Mutating a nanobody against an Acinetobacter gerneri SnoaL-like protein

The starting design was a nanobody modelled against a SnoaL-like domain-containing protein from Acinetobacter gerneri, with all three of its CDR loops touching the target.

Target sequence: MKQFDLKQRAIEFLGLITQGEIQQAYADYAAENMIHHNAYFKGDRESLKNGMLANDQLFPHKIYDVKHVYQDQETVIVHAHLRFEIDDIGMNVIHICRFEQAKIVELWDIGQTIPTEKLNENGVF

Starting nanobody: QVQLQESGGGLVQPGGSLRLSCAASGSDEAPVFMGWYRQPPGKQREWVATINVYESAKYADSVKGRFAISRDNAKNTVYLQMNDLKPEDTAVYYCNAFVDLKNSWGQGTQVTVSS

Backbone model:
Amino acid sequence: MKQFDLKQRAIEFLGLITQGEIQQAYADYAAENMIHHNAYFKGDRESLKNGMLANDQLFPHKIYDVKHVYQDQETVIVHAHLRFEIDDIGMNVIHICRFEQAKIVELWDIGQTIPTEKLNENGVF
Amino acid sequence: QVQLQESGGGLVQPGGSLRLSCAASGSDEAPVFMGWYRQPPGKQREWVATINVYESAKYADSVKGRFAISRDNAKNTVYLQMNDLKPEDTAVYYCNAFVDLKNSWGQGTQVTVSS
């Protein structure tokens, strides 16, 4: 029996979100009982989905540039550069997706706003 | 119910600066976005700037480079720093917040730029 490619499924979920296909992303990749740890929303699936839908109306042309993808068992970690517009300096973000079977059941979303003046000579990626 | 309280309006000469503030209360969640609109005399309300919970901002062309929006998520407060003010910036400025799936509006604060 074929095992799921969880790295690919995490990238697909986050890609659909950033392309504005949020309903499809949740329908295909998010478990009905998914919880999350975004500090700005209530922890249920629907609260985060609604926040993403609202943000997509403001920023419909987001760019999600994946830098690294890691996996430990059923948990995938995606390190990316998120911009809300092409001219945005953006955020350094980590998305952690814990899967059961092919569906995300738990999501962490951690970000650092990239400062215009960068002290660290190694950059943030 | 979400309430928005604006402050910082006033009278200023052309080329001057003002800083508007608006605090949101009445919700357990941070607003997904907060922003500023303005209504010039005799005209319809127009969008000025919006900032999301991640502090990414978007501006109307007429204010780019002169206005800066920011927010303090610990206080659910949005700010509008207005520099190099012009007579055409004269308007009532309204705070807006999107939270609990609803848009909420402040009562407005008057900004007058007069020489």
């Amino acid at each position: 029996m074929k095992q799921f490619d969880l790295k690919q499924r995490a990238i697909e979920f986050l890609g659909l979100i950033t392309q504005g296909e949020i309903q499809q992303a949740y329908a295909d990749y998010a478990a009905e009982n998914m919880i999350h740890h975004n500090a700005y929303f209530k922890g249920d699936r629907e609260s985060l989905k609604n926040g993403m839908l609202a943000n997509d109306q403001l920023f419909p042309h987001k760019i999600y540039d994946v830098k690294h993808v890691y996996q430990d068992q059923e948990t995938v970690i995606v390190h990316a550069h998120l911009r809300f517009e092409i001219d945005d300096i953006g955020m350094n973000v980590i998305h952690i997706c814990r899967f059961e079977q092919a569906k995300i059941v738990e999501l962490w979303d951690i970000g650092q706003t990239i400062p215009t003046e960068k002290l660290n000579e190694n950059g943030v990626f | 119910q979400v309430q928005l309280q604006e402050s910082g309006g006033g009278l200023v000469q052309p080329g001057g600066s003002l800083r508007l503030s608006c605090a949101a209360s009445g919700s357990d969640e941070a607003p997904v976005f907060m922003g500023w609109y303005r209504q010039p005399p005799g005209k319809q309300r127009e969008w000025v700037a919006t900032i999301n919970v991640y502090e990414s901002a978007k501006y109307a062309d007429s204010v780019k480079g002169r206005f800066a929006i920011s927010r303090d998520n610990a206080k659910n407060t949005v700010y509008l720093q207005m520099n190099d003010l012009k007579p055409e910036d004269t308007a009532v400025y309204y705070c807006n917040a999107f939270v609990d799936l609803k848009n909420s509006w402040g009562q407005g604060t008057q900004v007058t730029v007069s020489s």

Residues are numbered sequentially along each chain, without antibody conventions. In CDR2, Tyr54 lay against target Tyr40, Phe84 and Met91 and hydrogen-bonded to target Asn38, while binder Asn52 bonded to target Asn55. Binder Thr50, Ser56 and Lys58 covered the target's hydrophobic patch around Leu58 and Phe59. CDR1 reached target Phe41, Lys42 and Ala54, and CDR3 rested on helical target residues Asn50 and Ala54.

All structures and effects described here were computed, and none was measured in an experiment. Each mutant was made from, and compared with, the best design so far.

Mutant 1. Glutamine in place of Thr50, together with arginine in place of Tyr54, was predicted to weaken binding greatly. These CDR2 residues had touched target Leu58 and the largely aromatic site around target Tyr40, respectively. The mutant could not be placed reliably, so its contacts were unknown. A charged arginine may suit that site poorly, but neither mutation was tested alone, and the starting design stayed.

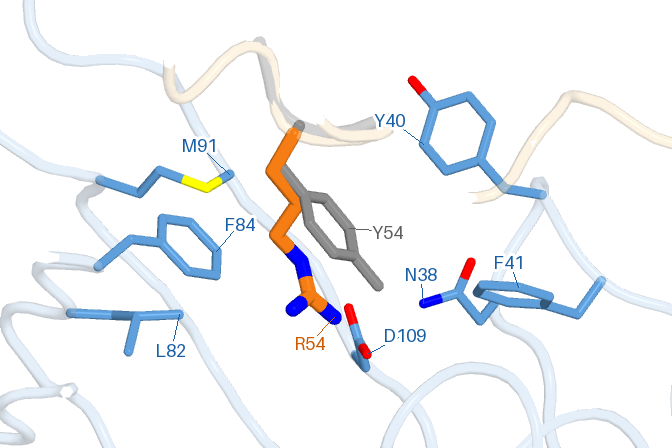
Arginine (orange) in place of Tyr54 (gray), laid onto the earlier design's pose, with target residues in blue, including Asn38, Tyr40, Phe84 and Met91. The close-ups each come from a single predicted structure, whose polar contacts are dashed; some don't hold up in repeat predictions, and the text doesn't count them.

Mutant 2. Alanine in place of Ser56 in CDR2 had a large positive predicted effect. Both side chains sat against target Phe59 and Phe84, and a plain methyl group probably suited those rings better than a hydroxyl, which is costly to remove from water. A backbone-to-backbone hydrogen bond also appeared between binder Ala30 and target Tyr40. Ala56 was carried forward.

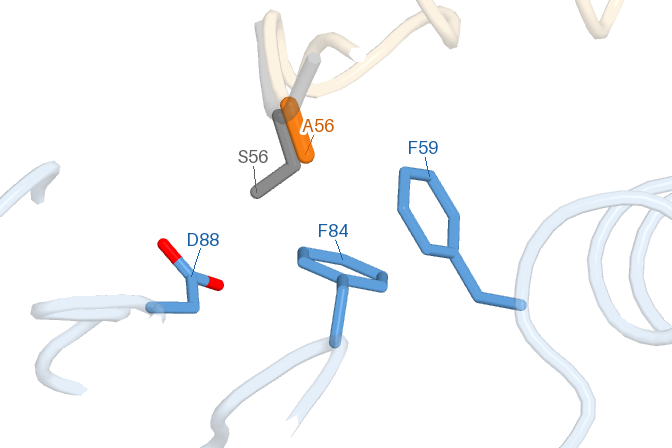
Alanine in place of Ser56, with target Phe59, Phe84 and Asp88.

Mutant 3. With leucine in place of Tyr54, predicted binding became much weaker, and the mutation was dropped. No dependable pose emerged. Leucine has neither the ring that lay against target Tyr40, Phe84 and Met91 nor a hydroxyl to offer target Asn38, which suggested that hydrophobicity alone was insufficient here.

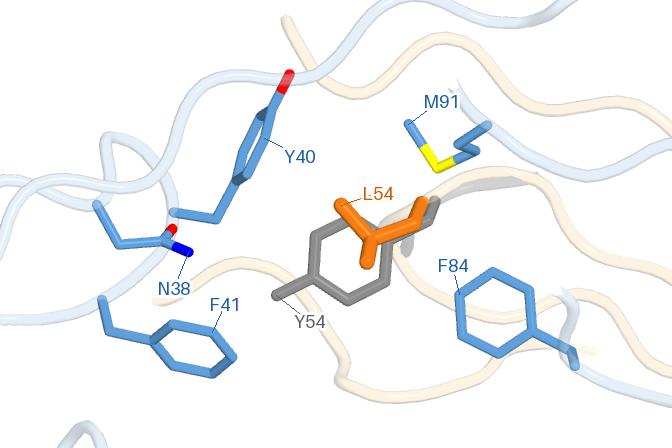
Leucine in place of Tyr54, with target Asn38, Tyr40, Phe41, Phe84 and Met91.

Mutant 4. Glycine in place of Pro31 in CDR1 was predicted to weaken binding. Neither residue made lasting contact with the target, but binder Asp28 lost its packing and salt bridge with target Lys42, and binder Glu29 lost its hydrogen bond to that lysine's backbone. Proline may have held this version of the loop in position, and it was retained.

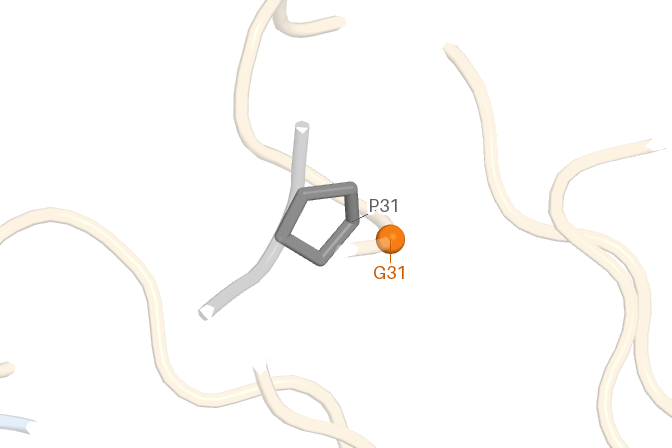
Glycine in place of Pro31, with no target residue near enough to draw.

Mutant 5. The predicted effect of phenylalanine in place of Leu101 in CDR3 was strongly negative. The ring touched target Asn50, as leucine had. Elsewhere, binder Lys58 gained contact with target Glu85, while binder Asp28 and Glu29 stopped packing against target Lys42 and Phe41, respectively. The bulkier residue may have shifted the nanobody's seating, and leucine stayed.

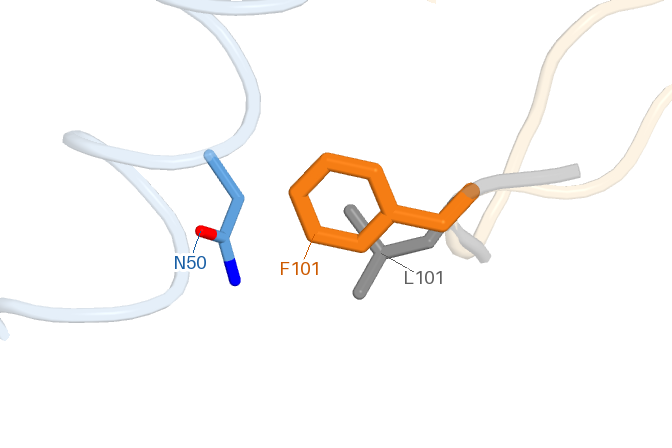
Phenylalanine in place of Leu101, beside target Asn50.

Mutant 6. Isoleucine in place of Ala30 and leucine in place of Phe33, both in CDR1, were together predicted to strengthen binding. Ile30 still lay against target Tyr40, though without the backbone hydrogen bond, and Leu33 took over the contact with target Leu58. Binder Glu29 traded its contacts with target Phe41 and the Lys42 backbone for a salt bridge to Lys42, against which binder Asp28 no longer packed. Binder Val32 also reached target Gly51. The loop seemed to have settled into a better fit, and both mutations were carried forward alongside Ala56.

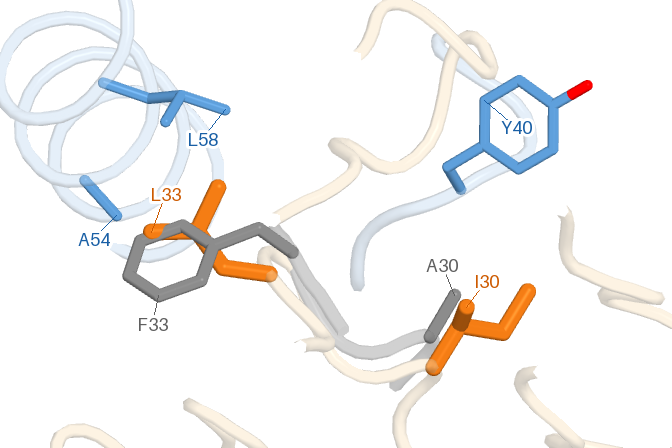
Isoleucine in place of Ala30 and leucine in place of Phe33, with target Tyr40, Ala54 and Leu58.

Mutant 7. Glycine in place of Pro31, now in the altered loop, left predicted binding about the same. The position again had no stable target contact. Binder Leu33 gained target Ala54, while binder Val32 left target Gly51 and Ala54 and binder Asp28 lost its salt bridge. The value of proline apparently depended on its neighbours. With no gain, glycine was not adopted.

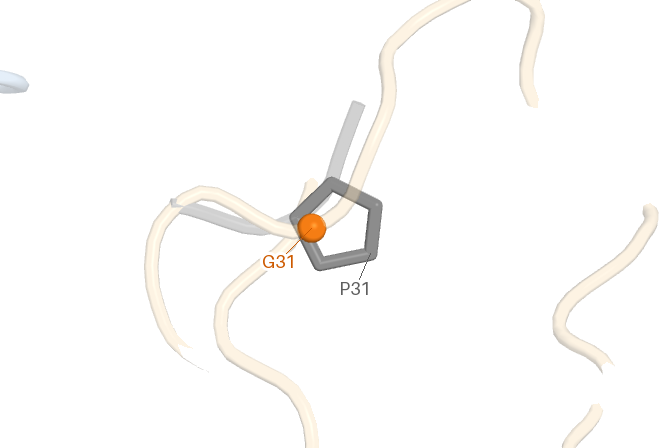
Glycine in place of Pro31, with no target residue within drawing range.

Mutant 8. Phenylalanine in place of Leu33, combined with proline in place of Val53 in CDR2, had a large negative predicted effect. Phe33 spread beyond target Leu58 to Ala54 and Asn55, and Pro53 kept valine's contact with target Tyr40. Binder Glu29 swapped its salt bridge to target Lys42 for a backbone hydrogen bond. Broader contact evidently did not mean a better fit, and the pair was discarded.

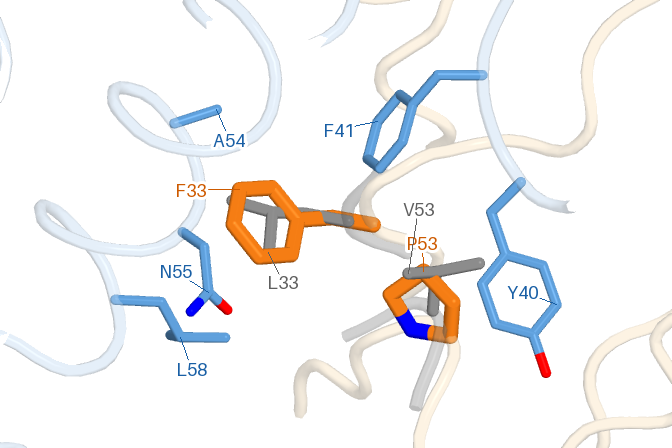
Phenylalanine in place of Leu33 and proline in place of Val53, with target Tyr40, Phe41, Ala54, Asn55 and Leu58.

Mutant 9. Pairing glycine in place of Pro31 with phenylalanine in place of Leu33 was predicted to weaken binding sharply. Position 31 still had no lasting target contact, position 33 moved from target Leu58 to Ala54, and binder Val32 lost target Gly51 and Ala54. A looser loop may have let the larger ring displace its neighbour. Neither mutation was kept.

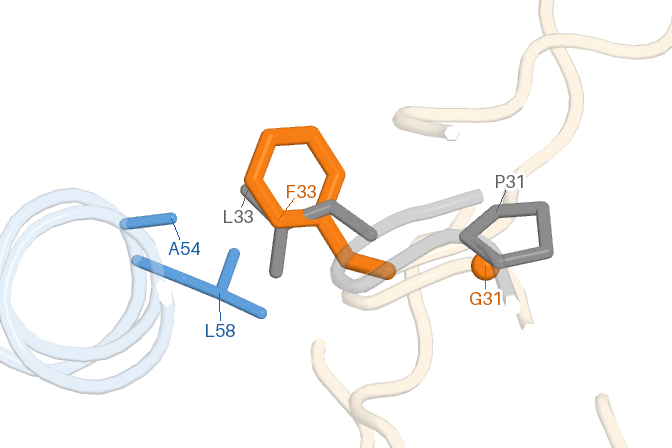
Glycine in place of Pro31 and phenylalanine in place of Leu33, with target Ala54 and Leu58.

Mutant 10. For valine in place of Ile30 plus valine in place of Thr50, the predicted effect was negative. The shorter Val30 only grazed target Tyr40, whereas Val50 met target Leu58 as threonine had. Either reduced packing at position 30 or loss of the threonine hydroxyl could have been responsible, and both mutations were dropped.

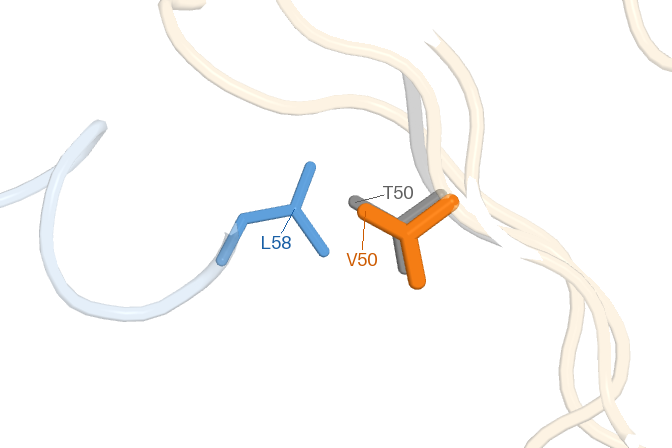
Valine in place of Thr50, beside target Leu58.

Mutant 11. Proline in place of Val53, on its own, was predicted to weaken binding. Contact with target Tyr40 survived, but the salt bridge between binder Asp28 and target Lys42 did not. Proline restricts the backbone and removes an amide hydrogen, which may have been awkward between binder Asn52 and Tyr54. Valine remained.

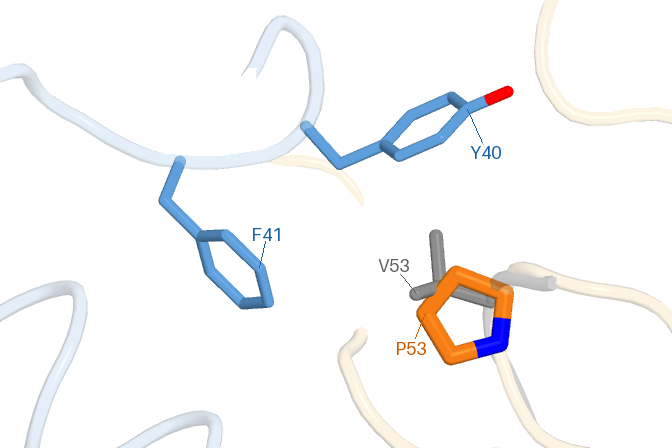
Proline in place of Val53, with target Tyr40 and Phe41.

Mutant 12. Phenylalanine in place of Leu33, this time alone, had a negative predicted effect and was set aside. The ring touched target Ala54 as well as Leu58, and binder Asn52 gained target Phe59, so lost contacts did not explain the result. This reversal did isolate a preference for leucine when Ile30 was present, perhaps because its shape fitted the target helix better.

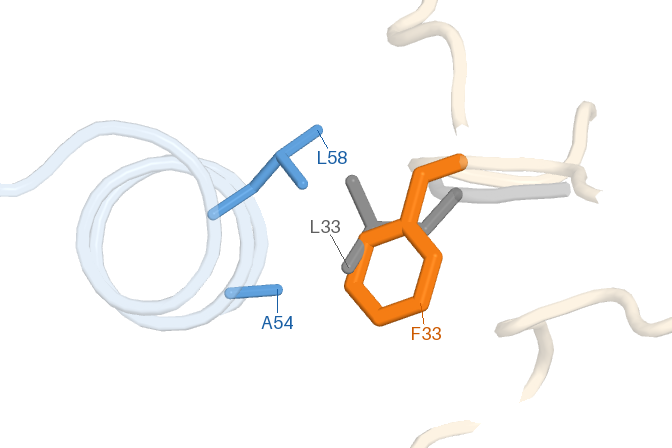
Phenylalanine in place of Leu33, with target Ala54 and Leu58.

Mutant 13. Serine in place of Leu33 was predicted to weaken binding. The small polar side chain scarcely reached target Leu58, probably giving up useful hydrophobic packing, and a new contact between binder Asn52 and target Phe59 did not compensate. Leucine, intermediate in size between serine and phenylalanine, stayed.

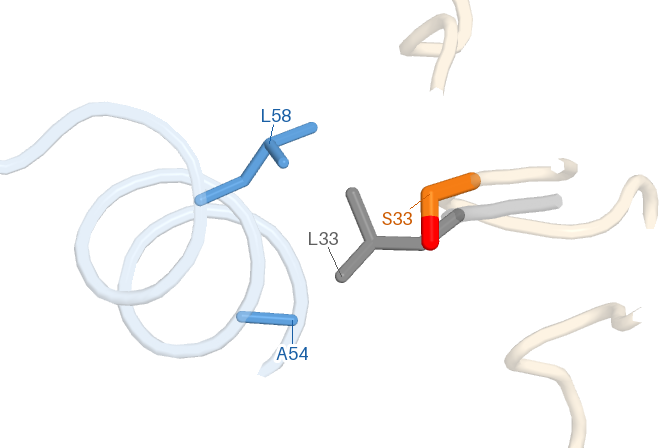
Serine in place of Leu33, with target Ala54 and Leu58.

Mutant 14. With phenylalanine in place of Tyr54 and tyrosine in place of Leu101, the predicted effect was strongly negative. Phe54 kept the packing against target Tyr40, Phe84 and Met91 but lost the hydrogen bond to target Asn38. Tyr101 still touched target Asn50, and binder Asp28 lost its salt bridge. The missing hydroxyl was a plausible cause, but a ring at position 101 had already been costly in mutant 5, so the blame could not be assigned. Both were rejected.

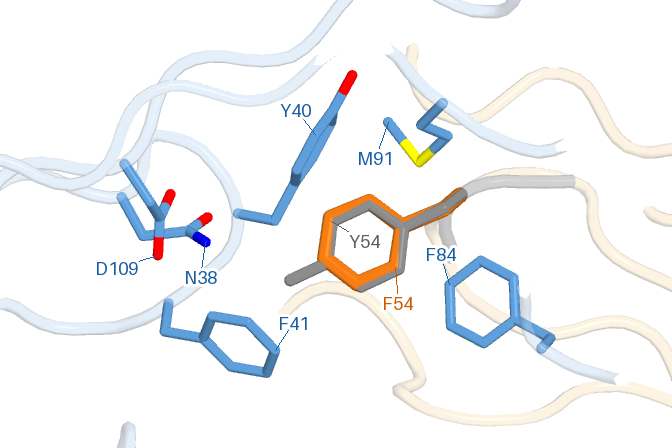
Phenylalanine in place of Tyr54, with target residues including Asn38, Tyr40, Phe84 and Met91.

Mutant 15. Arginine in place of Glu55 in CDR2 was predicted to be roughly neutral. Glutamate had no persistent target contact, and arginine merely brushed target Thr113. The position seemed peripheral enough to tolerate even a charge reversal, and the best design so far was unchanged.

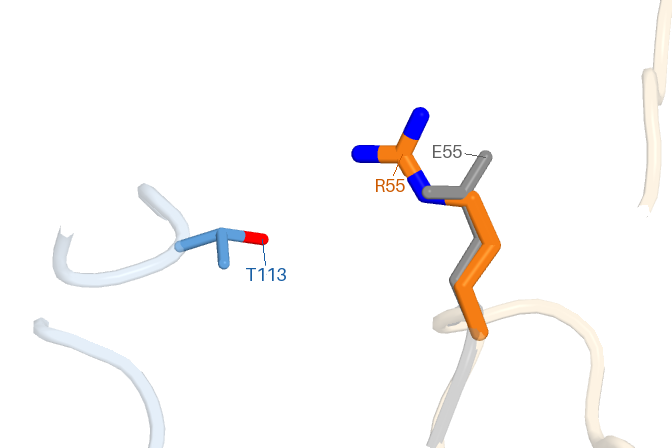
Arginine in place of Glu55, near target Thr113.

Mutant 16. Glycine in place of Val99 in CDR3 made little difference to predicted binding, consistent with neither residue steadily engaging the target. Binder Glu29 exchanged its salt bridge with target Lys42 for a hydrogen bond to that residue's backbone, without evident net cost. Valine was kept.

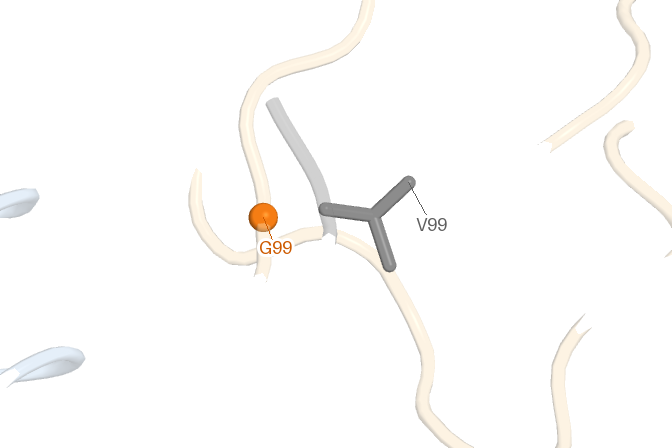
Glycine in place of Val99, with no target residue close enough to show.

Mutant 17. Glycine in place of both Lys58 in CDR2 and Phe98 in CDR3 was predicted to weaken binding. Lysine had lain against target Leu58 and Phe59 and hydrogen-bonded to the Leu58 backbone, whereas Gly58 hardly touched either residue. Gly98 lost the ring's contact with target Ala54. New contacts, including a hydrogen bond from binder Asp100 to target Asn50, apparently fell short of replacing what was removed, and the pair was dropped.

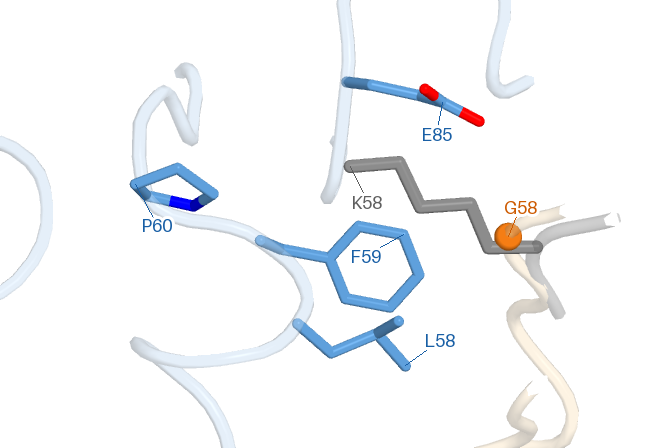
Glycine in place of Lys58, with target Leu58, Phe59, Pro60 and Glu85.

Mutant 18. Methionine in place of Tyr54 had a large negative predicted effect. It still reached target Phe84 and Met91 but lost both the packing against target Tyr40 and the hydrogen bond to target Asn38. A slim, flexible chain seemed unable to span the site as tyrosine did, and tyrosine stayed.

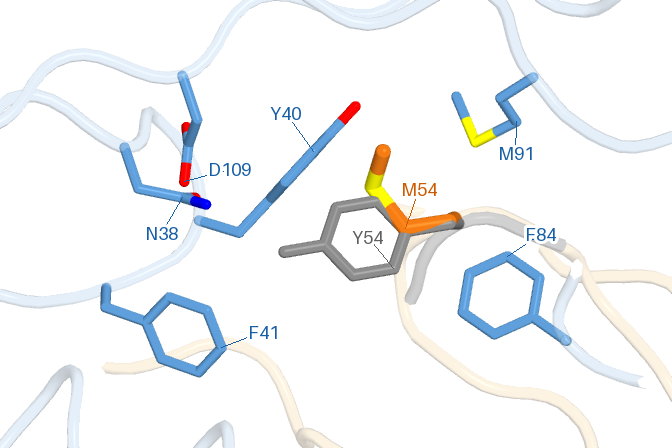
Methionine in place of Tyr54, with target residues including Asn38, Tyr40, Phe84 and Met91.

Mutant 19. Methionine in place of Asn52 in CDR2 was predicted to weaken binding greatly. The hydrogen bond to target Asn55 gave way to packing against target Asn55 and Leu58, and binder Tyr54 bonded to Asn55 instead. Binder Asp28, Ile30 and Val32 lost contacts with target Lys42, Tyr40 and Gly51, respectively, suggesting that the longer nonpolar side chain disturbed the wider interface. It was not kept.

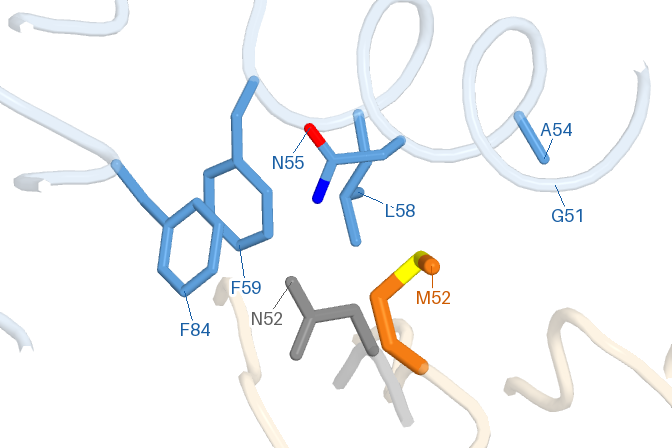
Methionine in place of Asn52, with target residues including Asn55, Leu58 and Phe59.

The best design overall was mutant 6, which carried isoleucine in place of Ala30, leucine in place of Phe33 and alanine in place of Ser56. It was predicted to bind far more strongly than the starting design, and its interface was modelled with confidence.

Final nanobody: QVQLQESGGGLVQPGGSLRLSCAASGSDEIPVLMGWYRQPPGKQREWVATINVYEAAKYADSVKGRFAISRDNAKNTVYLQMNDLKPEDTAVYYCNAFVDLKNSWGQGTQVTVSS

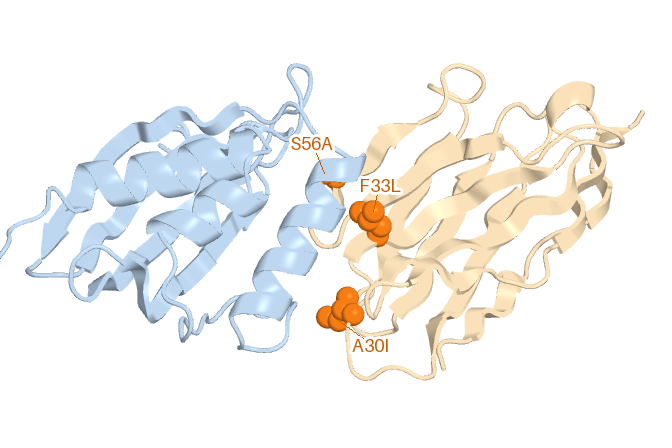
The whole final complex, with the target pale blue, the binder pale orange and the changed side chains Ile30, Leu33 and Ala56 as orange spheres.

Against this target, the predictions favor a closely fitted CDR2. At binder position 54 they favor tyrosine, with a ring for target Tyr40, Phe84 and Met91 and a hydroxyl for target Asn38. They also favor a short polar asparagine at 52 for target Asn55, and a small nonpolar alanine at 56 for target Phe59 and Phe84.

In CDR1 they favor a medium-sized aliphatic residue, leucine, at 33 against target Leu58. Binder Ile30, Thr50, Lys58 and Phe98 look worth keeping, although each was changed only as part of a pair. Acidic binder Asp28 and Glu29 complemented target Lys42, but were never mutated.

The predictions argue against replacing binder Tyr54, and against methionine at 52, proline at 53, an aromatic ring at 101, or serine or phenylalanine at 33. Glycine at 31 offered no gain and was sometimes costly, while positions 55 and 99 tolerated the mutations tried without any predicted benefit.